# Designing a nanobody against an antirestriction protein

The target is an antirestriction protein from Actinomycetaceae: MNENTQEAFEAWVDSGMAEPRRFDESYQGYWPSFQDYLAEEVEEMQRSWTEEAVRYFDWNLYERDQLHSYTVCDAPNGGVYVFLDL

The starting nanobody, numbered straight along its chain rather than by an antibody scheme: QVQLQESGGGLVQAGGSLRLSCAASGHTNNLNAMGWFRQAPGKEREFVGAINLVGTKTSYADSVKDRFTISRDNAKNTVYLEMNNLKPEDTAVYYCAARYGLSVRDLKPEEIDYWGQGTQVTVSS

Folding the sequences together gives this model.
Amino acid sequence: MNENTQEAFEAWVDSGMAEPRRFDESYQGYWPSFQDYLAEEVEEMQRSWTEEAVRYFDWNLYERDQLHSYTVCDAPNGGVYVFLDL
Amino acid sequence: QVQLQESGGGLVQAGGSLRLSCAASGHTNNLNAMGWFRQAPGKEREFVGAINLVGTKTSYADSVKDRFTISRDNAKNTVYLEMNNLKPEDTAVYYCAARYGLSVRDLKPEEIDYWGQGTQVTVSS
């Protein structure tokens, strides 16, 4: 486990949400912000959407609803570690 | 339904700097990317750079990379283009652009939903 992965794991444990046996399934990486993580996912989805679907997509609602499925931990030097709640 | 207003263009000597601004108004809440294109006389509009409005992602054309910086102020619905070390080849009308999609990489004019009127930048040698 490299230094960044160990730090992510420790942050997750400190959050109280950790399920240690499921780290590989839960961990979604290090990101500048949770919004950057979600934006990457939405950008990929939009590749297959119609122009109308893209136009009416409500980012603020999406972010709010998606946050309920994640544990987001601050990294000491900035950025975040993102975990999917299983 | 969206209006884009550029400002900050002008005449500058080679090696100099300019900062362009673009304020968005109207029904802006579904816009997720903004950026800049430019058009020299007799040429097609070309991508300069863009910024994602929901995160921190930016993208730039190779010809301006490391010289131009895009930033935003979401409270003012405004994006900026800071242009440094300007060259005569940067002379063009600069257009603010906005789109609903989140992608900012290598945008084409056809992918832009709204355009500003343009602001002239002239770099003298």

Every structure and every effect on binding described here is a computed prediction, not a measurement.

## The binder's loops around the target's D36 and W59

Does changing the binder's G55 to aspartate, G55D, tend to improve or spoil predicted binding?

It spoils it badly, so the starting design remains the current lead. G55, in CDR2, only grazes the target's D36, and with aspartate there the binder finds no reliable placement. With no contacts to inspect, the cause is an inference: the new carboxylate may repel D36, or the loop may need a backbone shape that glycine adopts easily.

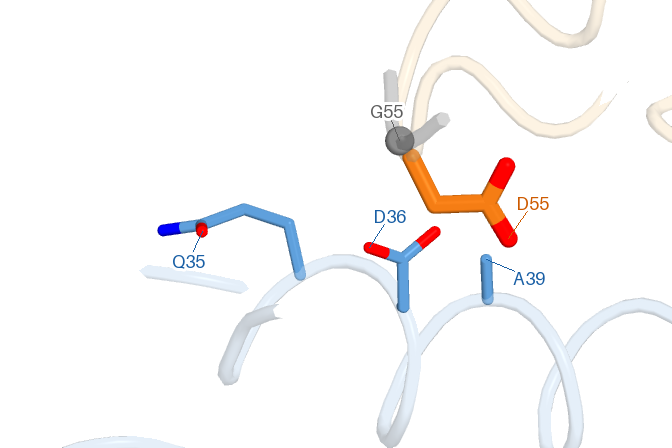
G55D laid onto the earlier design's pose near the target's Q35, D36 and A39, with the old side chain gray, the new one orange and target residues blue. Dashes in these pictures mark polar contacts in a single prediction; the discussion ignores those that don't recur across predictions.

Which is expected to bind more tightly, the current lead or a design with Y100N and S103D in CDR3?

The current lead is, and it stays. The binder's Y100 rests against the target's V54 and R55, whereas the smaller asparagine reaches only R55. The binder's S103 hydrogen-bonds to the target's E43, and aspartate puts a like charge there instead. Elsewhere, the binder's D113 gains a salt bridge to R55, while its N30 loses a hydrogen bond to the R55 backbone. Lost packing and repulsion are both plausible costs, but this design cannot separate them.

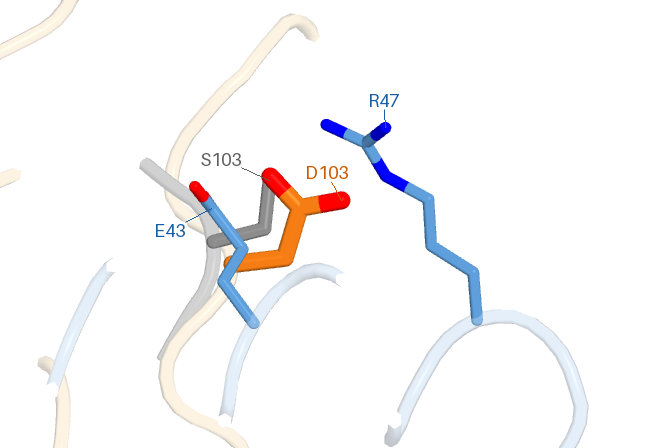
S103D beside the target's E43 and R47.

How does a design with N32L in CDR1 and L102M in CDR3 fare against the current lead?

It is predicted to fare better, and both changes carry forward. The binder's N32 hardly meets the target's W59, but leucine lies against both F57 and W59, a natural match for their aromatic rings. The binder's M102 keeps leucine's contacts with the target's A39, V42 and W59 and its backbone hydrogen bond to Q46, and also reaches E43. Fuller nonpolar packing probably explains the gain, though neither change can claim it alone.

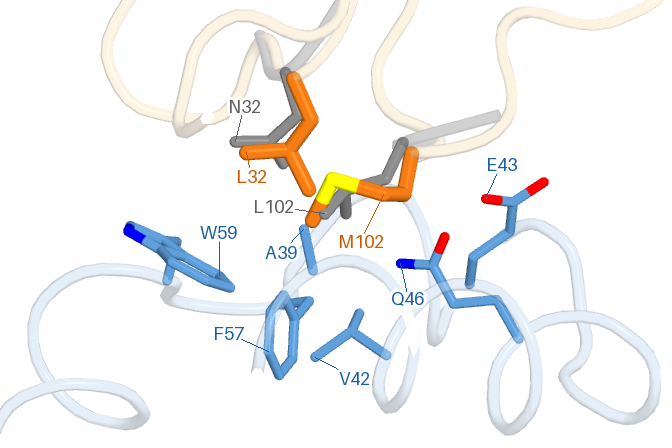
L102M and N32L among the target's A39, V42, E43, Q46, F57 and W59.

What does V54F in the binder's CDR2 do to modelled binding?

It erodes it sharply and is dropped. The binder's valine sits against the target's W59, and phenylalanine keeps that contact while adding one with Q35. The contacts alone do not explain so large a loss. The rigid ring may be too bulky for the loop to settle comfortably.

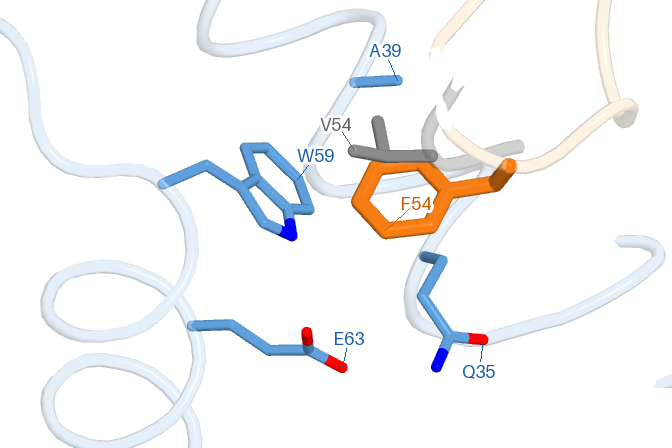
V54F near the target's Q35, A39, W59 and E63.

Is T56S, also in CDR2, likely to help or harm binding?

It is predicted to harm it, so threonine stays for now. The binder's T56 packs against the target's D36 and hydrogen-bonds to it through both backbone and side chain. In this design serine keeps only the packing. The binder's L53 gains contact with the target's W59, and the binder's V54 with Q35 and A39, which suggests that the loop shifts at the expense of its hydrogen bonds.

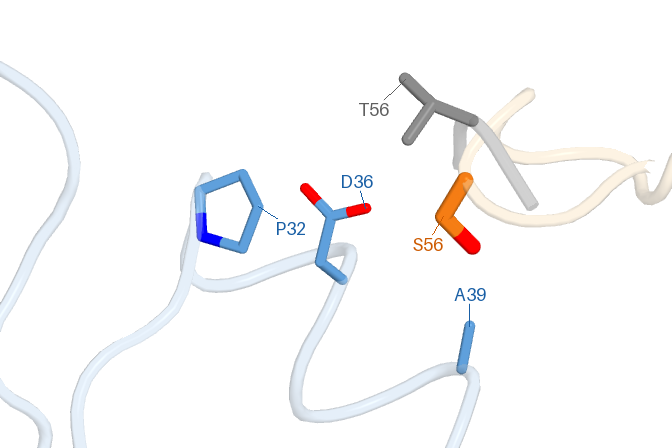
T56S beside the target's P32, D36 and A39.

## The target's Q46 and the surrounding surface

Compare the current lead with a design carrying T28I, T56S and G101R: which has the tighter predicted binding?

The new design does, and it becomes the current lead with all three changes. The binder's G101, in CDR3, only brushes the target's Q46 and V54. Arginine lies along both, hydrogen-bonds to the Q46 backbone and forms a salt bridge with E51, so its long stem and charged tip each find a partner. The binder's Y100 gains a backbone hydrogen bond to Q46, while its S103 loses the bond to the target's E43.

Binder position 28, in CDR1, makes no lasting contact as either residue. The binder's S56 now keeps the hydrogen bonds to the target's D36, though not the packing, so serine's behavior seems to depend on its setting. Arginine is the likeliest source of the gain, but it is not tested alone here.

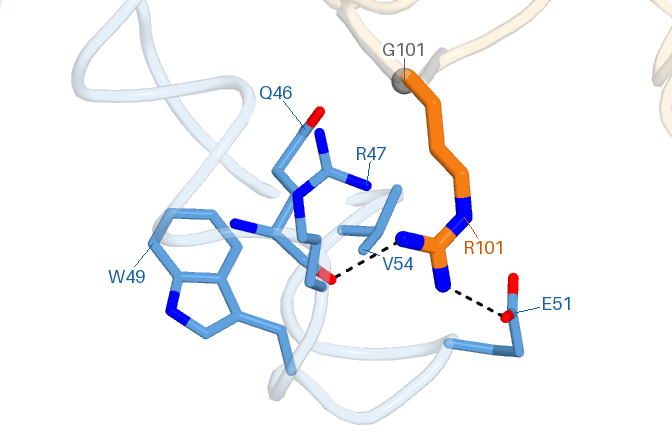
G101R among the target's Q46, R47, W49, E51 and V54.

How does the binder fare with V54I, S56T and M102L together?

It fares worse in the prediction, and the current lead stands. The binder's I54 touches the target's Q35 as well as W59, as phenylalanine did. The restored T56 packs against the target's D36 without serine's hydrogen bonds, and the binder's L102 lacks methionine's contact with W59. Any of these could contribute. Since both threonine and serine can lose the bonds to D36, the seating of the loop may matter more than which of them is present.

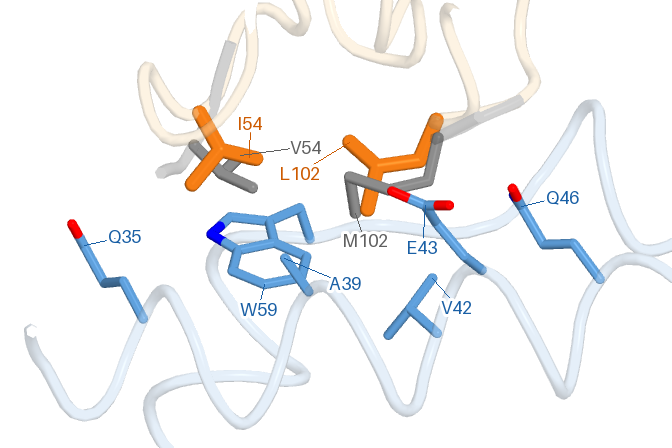
M102L and V54I near the target's Q35, A39, V42, E43, Q46 and W59.

How do V54A and S103N in the binder alter computed binding?

They weaken it, and neither is kept. Alanine still touches the target's W59, asparagine still rests against E43, and the binder's R105 even gains a salt bridge to E43. The contacts offer no clear explanation, although alanine presumably covers less of the tryptophan ring than valine does.

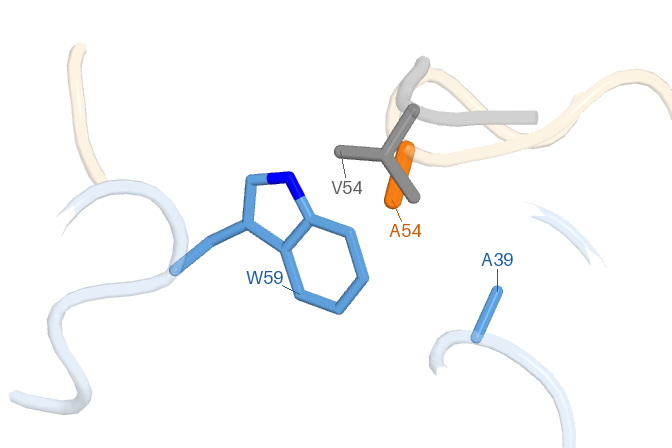
V54A beside the target's A39 and W59.

Do N30D, L32K and N52Y in the binder tend to improve or spoil predicted binding?

They spoil it severely and are discarded. The binder's N30 hydrogen-bonds to the target's R55 backbone, whereas aspartate only skims R55 and F57. Lysine at binder position 32 gives up leucine's packing against the target's F57 and W59, as might be expected of a charge beside a nonpolar patch. In CDR2, the binder's N52 scarcely reaches the target's A39, while tyrosine packs against it and hydrogen-bonds to E43.

CDR3 is affected too. The binder's R101 gains a hydrogen bond to the target's W49 backbone, but its Y100 loses the backbone bond to Q46 and the packing against the target's V54, and its M102 leaves W59. Disruption in CDR1 may be spreading across the interface, though no single change is shown to be responsible.

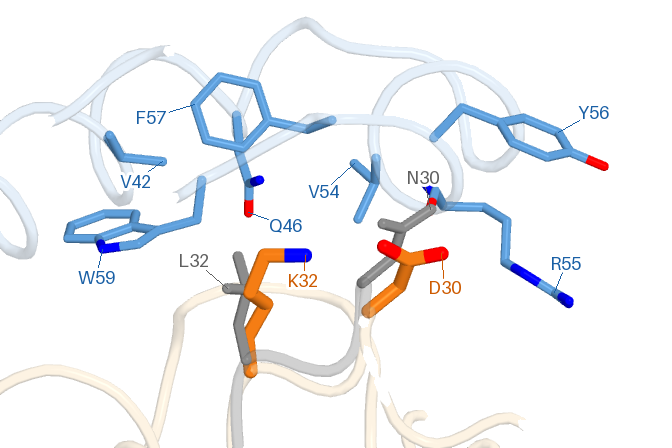
L32K and N30D near the target's V54, R55, Y56, F57 and W59.

Which should bind more tightly, the R101I design or the current lead?

The prediction favors the current lead, so arginine stays. Isoleucine preserves the packing against the target's Q46 and V54 but can form neither the hydrogen bond to the Q46 backbone nor the salt bridge with E51. This lone change suggests that arginine's polar tip adds something that nonpolar bulk cannot supply.

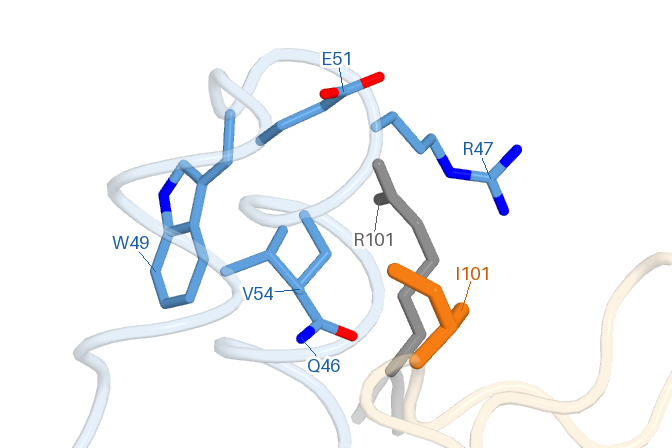
R101I among the target's Q46, R47, W49, E51 and V54.

## The target's acidic helix and the loop at F57

How does N52R in the binder's CDR2 fare against the current lead?

It is modelled to fare better and becomes the new lead. Where asparagine hardly reaches the target's A39, arginine lies against it and forms salt bridges with E40 and E43. These glutamates sit about a helical turn apart, a good arrangement for a long, positively charged side chain. The binder's K57 gives up E43 but keeps E40, and its G55 gains a backbone hydrogen bond to the target's Q35.

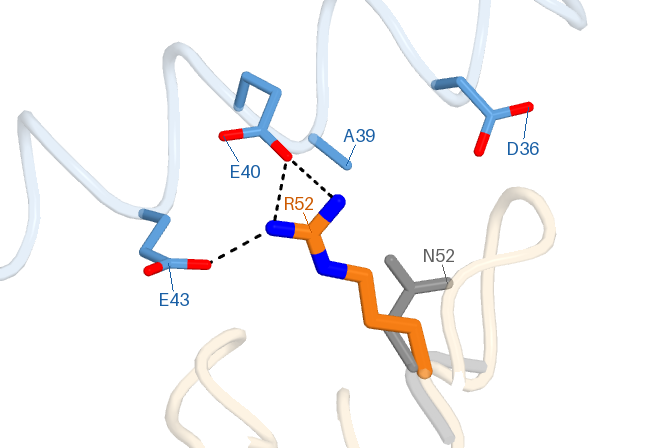
N52R beside the target's D36, A39, E40 and E43.

What is the expected effect on binding of N30H, M102L and S103D in the binder?

They leave it about as it is, and the current lead is retained. Histidine keeps the packing that the binder's N30 now has against the target's Y56, and hydrogen-bonds to the backbone of F57 instead of R55. Leucine again loses the target's W59, and aspartate again brings a like charge close to E43. Either these costs are small here or something offsets them. The binder's R52 might soften the repulsion by pairing with E43.

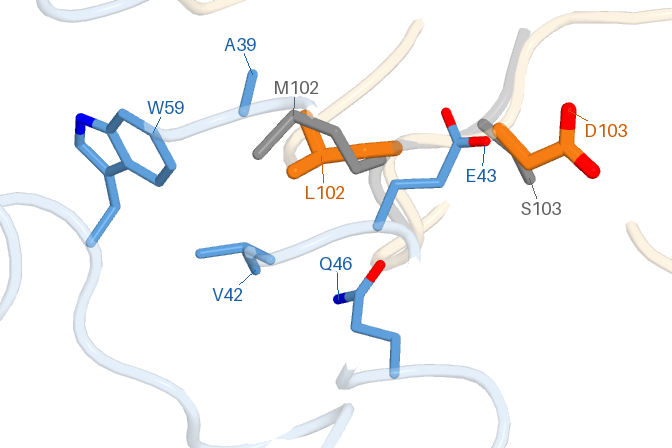
M102L and S103D near the target's A39, V42, E43, Q46 and W59.

Does N30S alone tend to raise or lower predicted binding?

It seems to do neither, so the binder keeps N30. Serine loses the packing against the target's Y56 but hydrogen-bonds to the backbone of both R55 and F57. Together with the histidine design, this suggests that the position accepts several side chains able to donate a hydrogen bond, which aspartate normally cannot do.

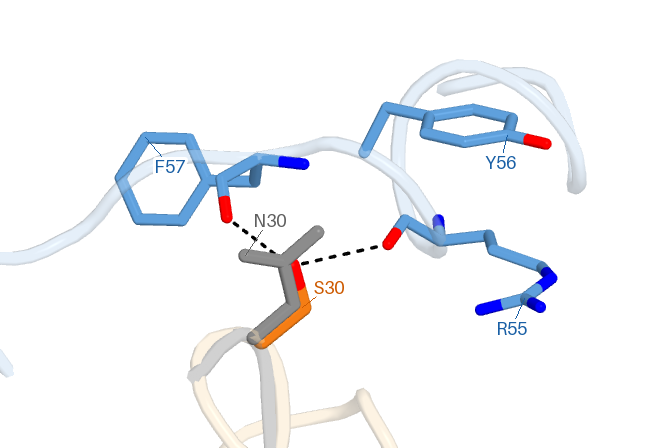
N30S beside the target's R55, Y56 and F57.

## The face from the target's A39 to R55

Between the current lead and a design with L32F, R52F and M102R, which is predicted to bind more tightly?

The current lead is, by a wide margin, and it stays. The new design has no dependable binding pose, so only the old contacts can guide an explanation. Phenylalanine at binder position 52 cannot form salt bridges with the target's E40 and E43. Arginine at 102 would push a charge toward the target's nonpolar A39, V42 and W59, and phenylalanine at 32 may crowd its F57. How much each matters is unknown.

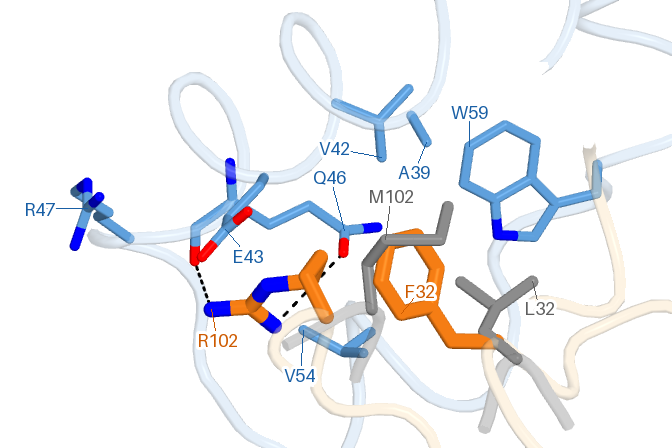
M102R and L32F near the target's A39, V42, E43, Q46, V54 and W59.

How does Y100R in the binder's CDR3 fare by comparison with the current lead?

It fares far worse in the prediction and is set aside. By now the binder's Y100 packs against the target's V54 and R55, hydrogen-bonds to R55, and bonds to Q46 through its backbone. Arginine holds no stable contact, and the binder adopts a different pose. Losing the ring and bringing a positive charge toward R55 may both contribute. As the only change, it points to Y100 as an anchor.

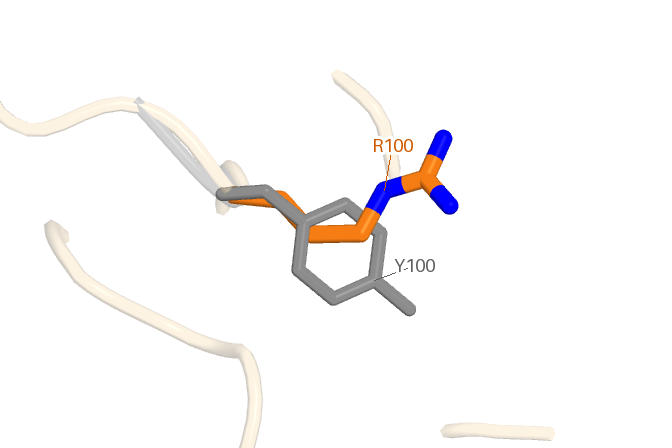
Y100R with the old binder laid onto the new pose, where no target residue is close enough to be drawn.

What do K57R and Y100T in the binder do to modelled binding?

They erode it heavily, and neither carries forward. The pose changes again, and threonine keeps none of tyrosine's contacts. The binder's K57 pairs with the target's E40, whereas R57 pairs with E41 and E44 in the new pose. Salt bridges seem easy to find on so acidic a surface and need not signal a good fit. Loss of the tyrosine is the likelier cause, though K57R is not tested alone.

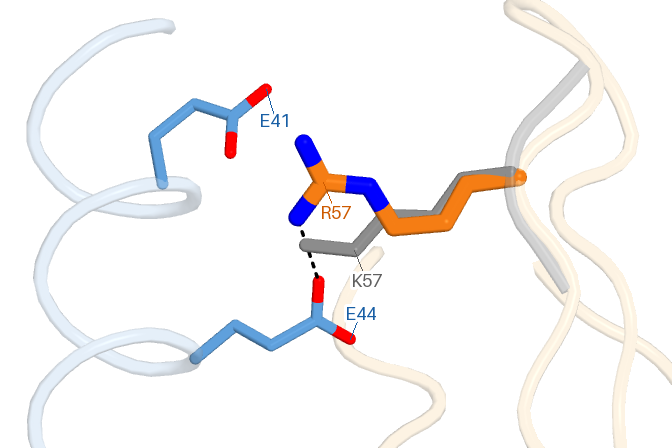
K57R near the target's E41 and E44, with the old binder laid onto the new pose.

Would L32G, R52K and Y100L in the binder be expected to improve or spoil binding?

They are predicted to spoil it greatly, leaving the current lead in place. Glycine loses leucine's contact with the target's F57. Lysine keeps the salt bridges to E40 and E43 but not the packing against A39. The binder's L100 retains only packing against the target's R55. The binder's V54 gains contact with the target's Q35 and A39, while its G55 loses the backbone bond to Q35. Keeping the charge pairs apparently cannot make up for these combined losses.

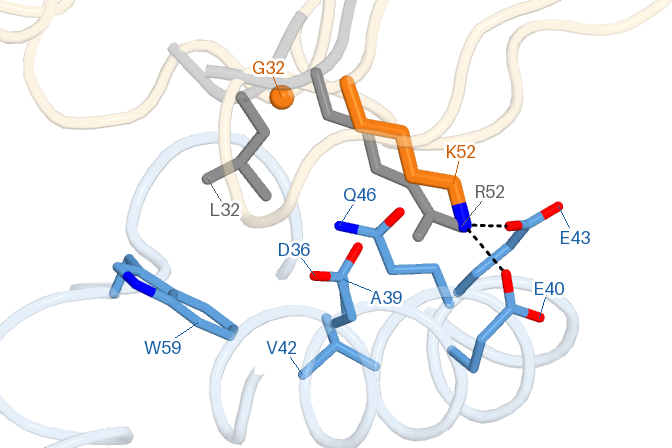
R52K and L32G near the target's A39, E40, V42, E43 and W59.

## What this target wants from a binder

The best design overall carries T28I, N32L, N52R, T56S, G101R and L102M. It is predicted to bind far better than the starting design, with a confidently modelled interface.

Its sequence is: QVQLQESGGGLVQAGGSLRLSCAASGHINNLLAMGWFRQAPGKEREFVGAIRLVGSKTSYADSVKDRFTISRDNAKNTVYLEMNNLKPEDTAVYYCAARYRMSVRDLKPEEIDYWGQGTQVTVSS

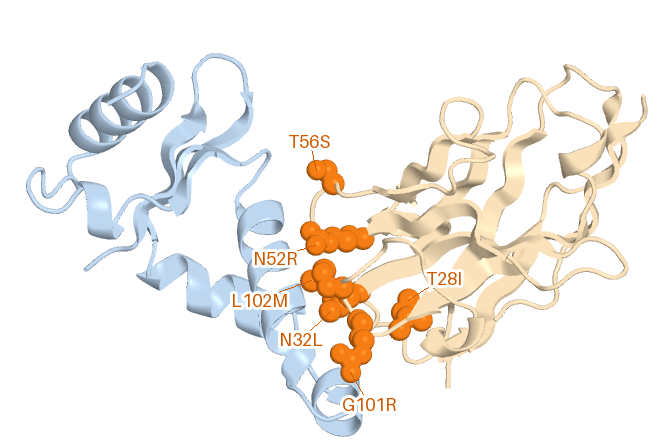
The whole final complex, with the target pale blue, the binder pale orange and the side chains that differ from the start shown as orange spheres.

The predictions favor a nonpolar center flanked by well-placed positive charges. In the center, the binder's Y100 sets a ring against the target's V54 and R55, and every design that replaces it is predicted to bind less well. The binder's M102 covers the target's A39, V42 and W59, though leucine can be tolerated. Medium-sized nonpolar side chains also suit binder position 32, with leucine against the target's F57, and position 54, with valine against W59.

On the flanks, the predictions favor arginine at binder position 52 for the target's E40 and E43, and at 101 for Q46 and E51, with the binder's K57 also pairing with E40. The binder's G55 and S56 hold CDR2 against the target's Q35 and D36, although serine has no demonstrated advantage of its own. Binder position 30 accepts several hydrogen-bond donors, and position 28 has no evident role at the interface.

The predictions argue most clearly against aspartate at binder position 55, phenylalanine at 54, arginine at 100 and loss of the charged tip at 101. With less certainty, because these changes come in combinations, they also disfavor charges at 32 or 102 and stripping away the side chain at 32.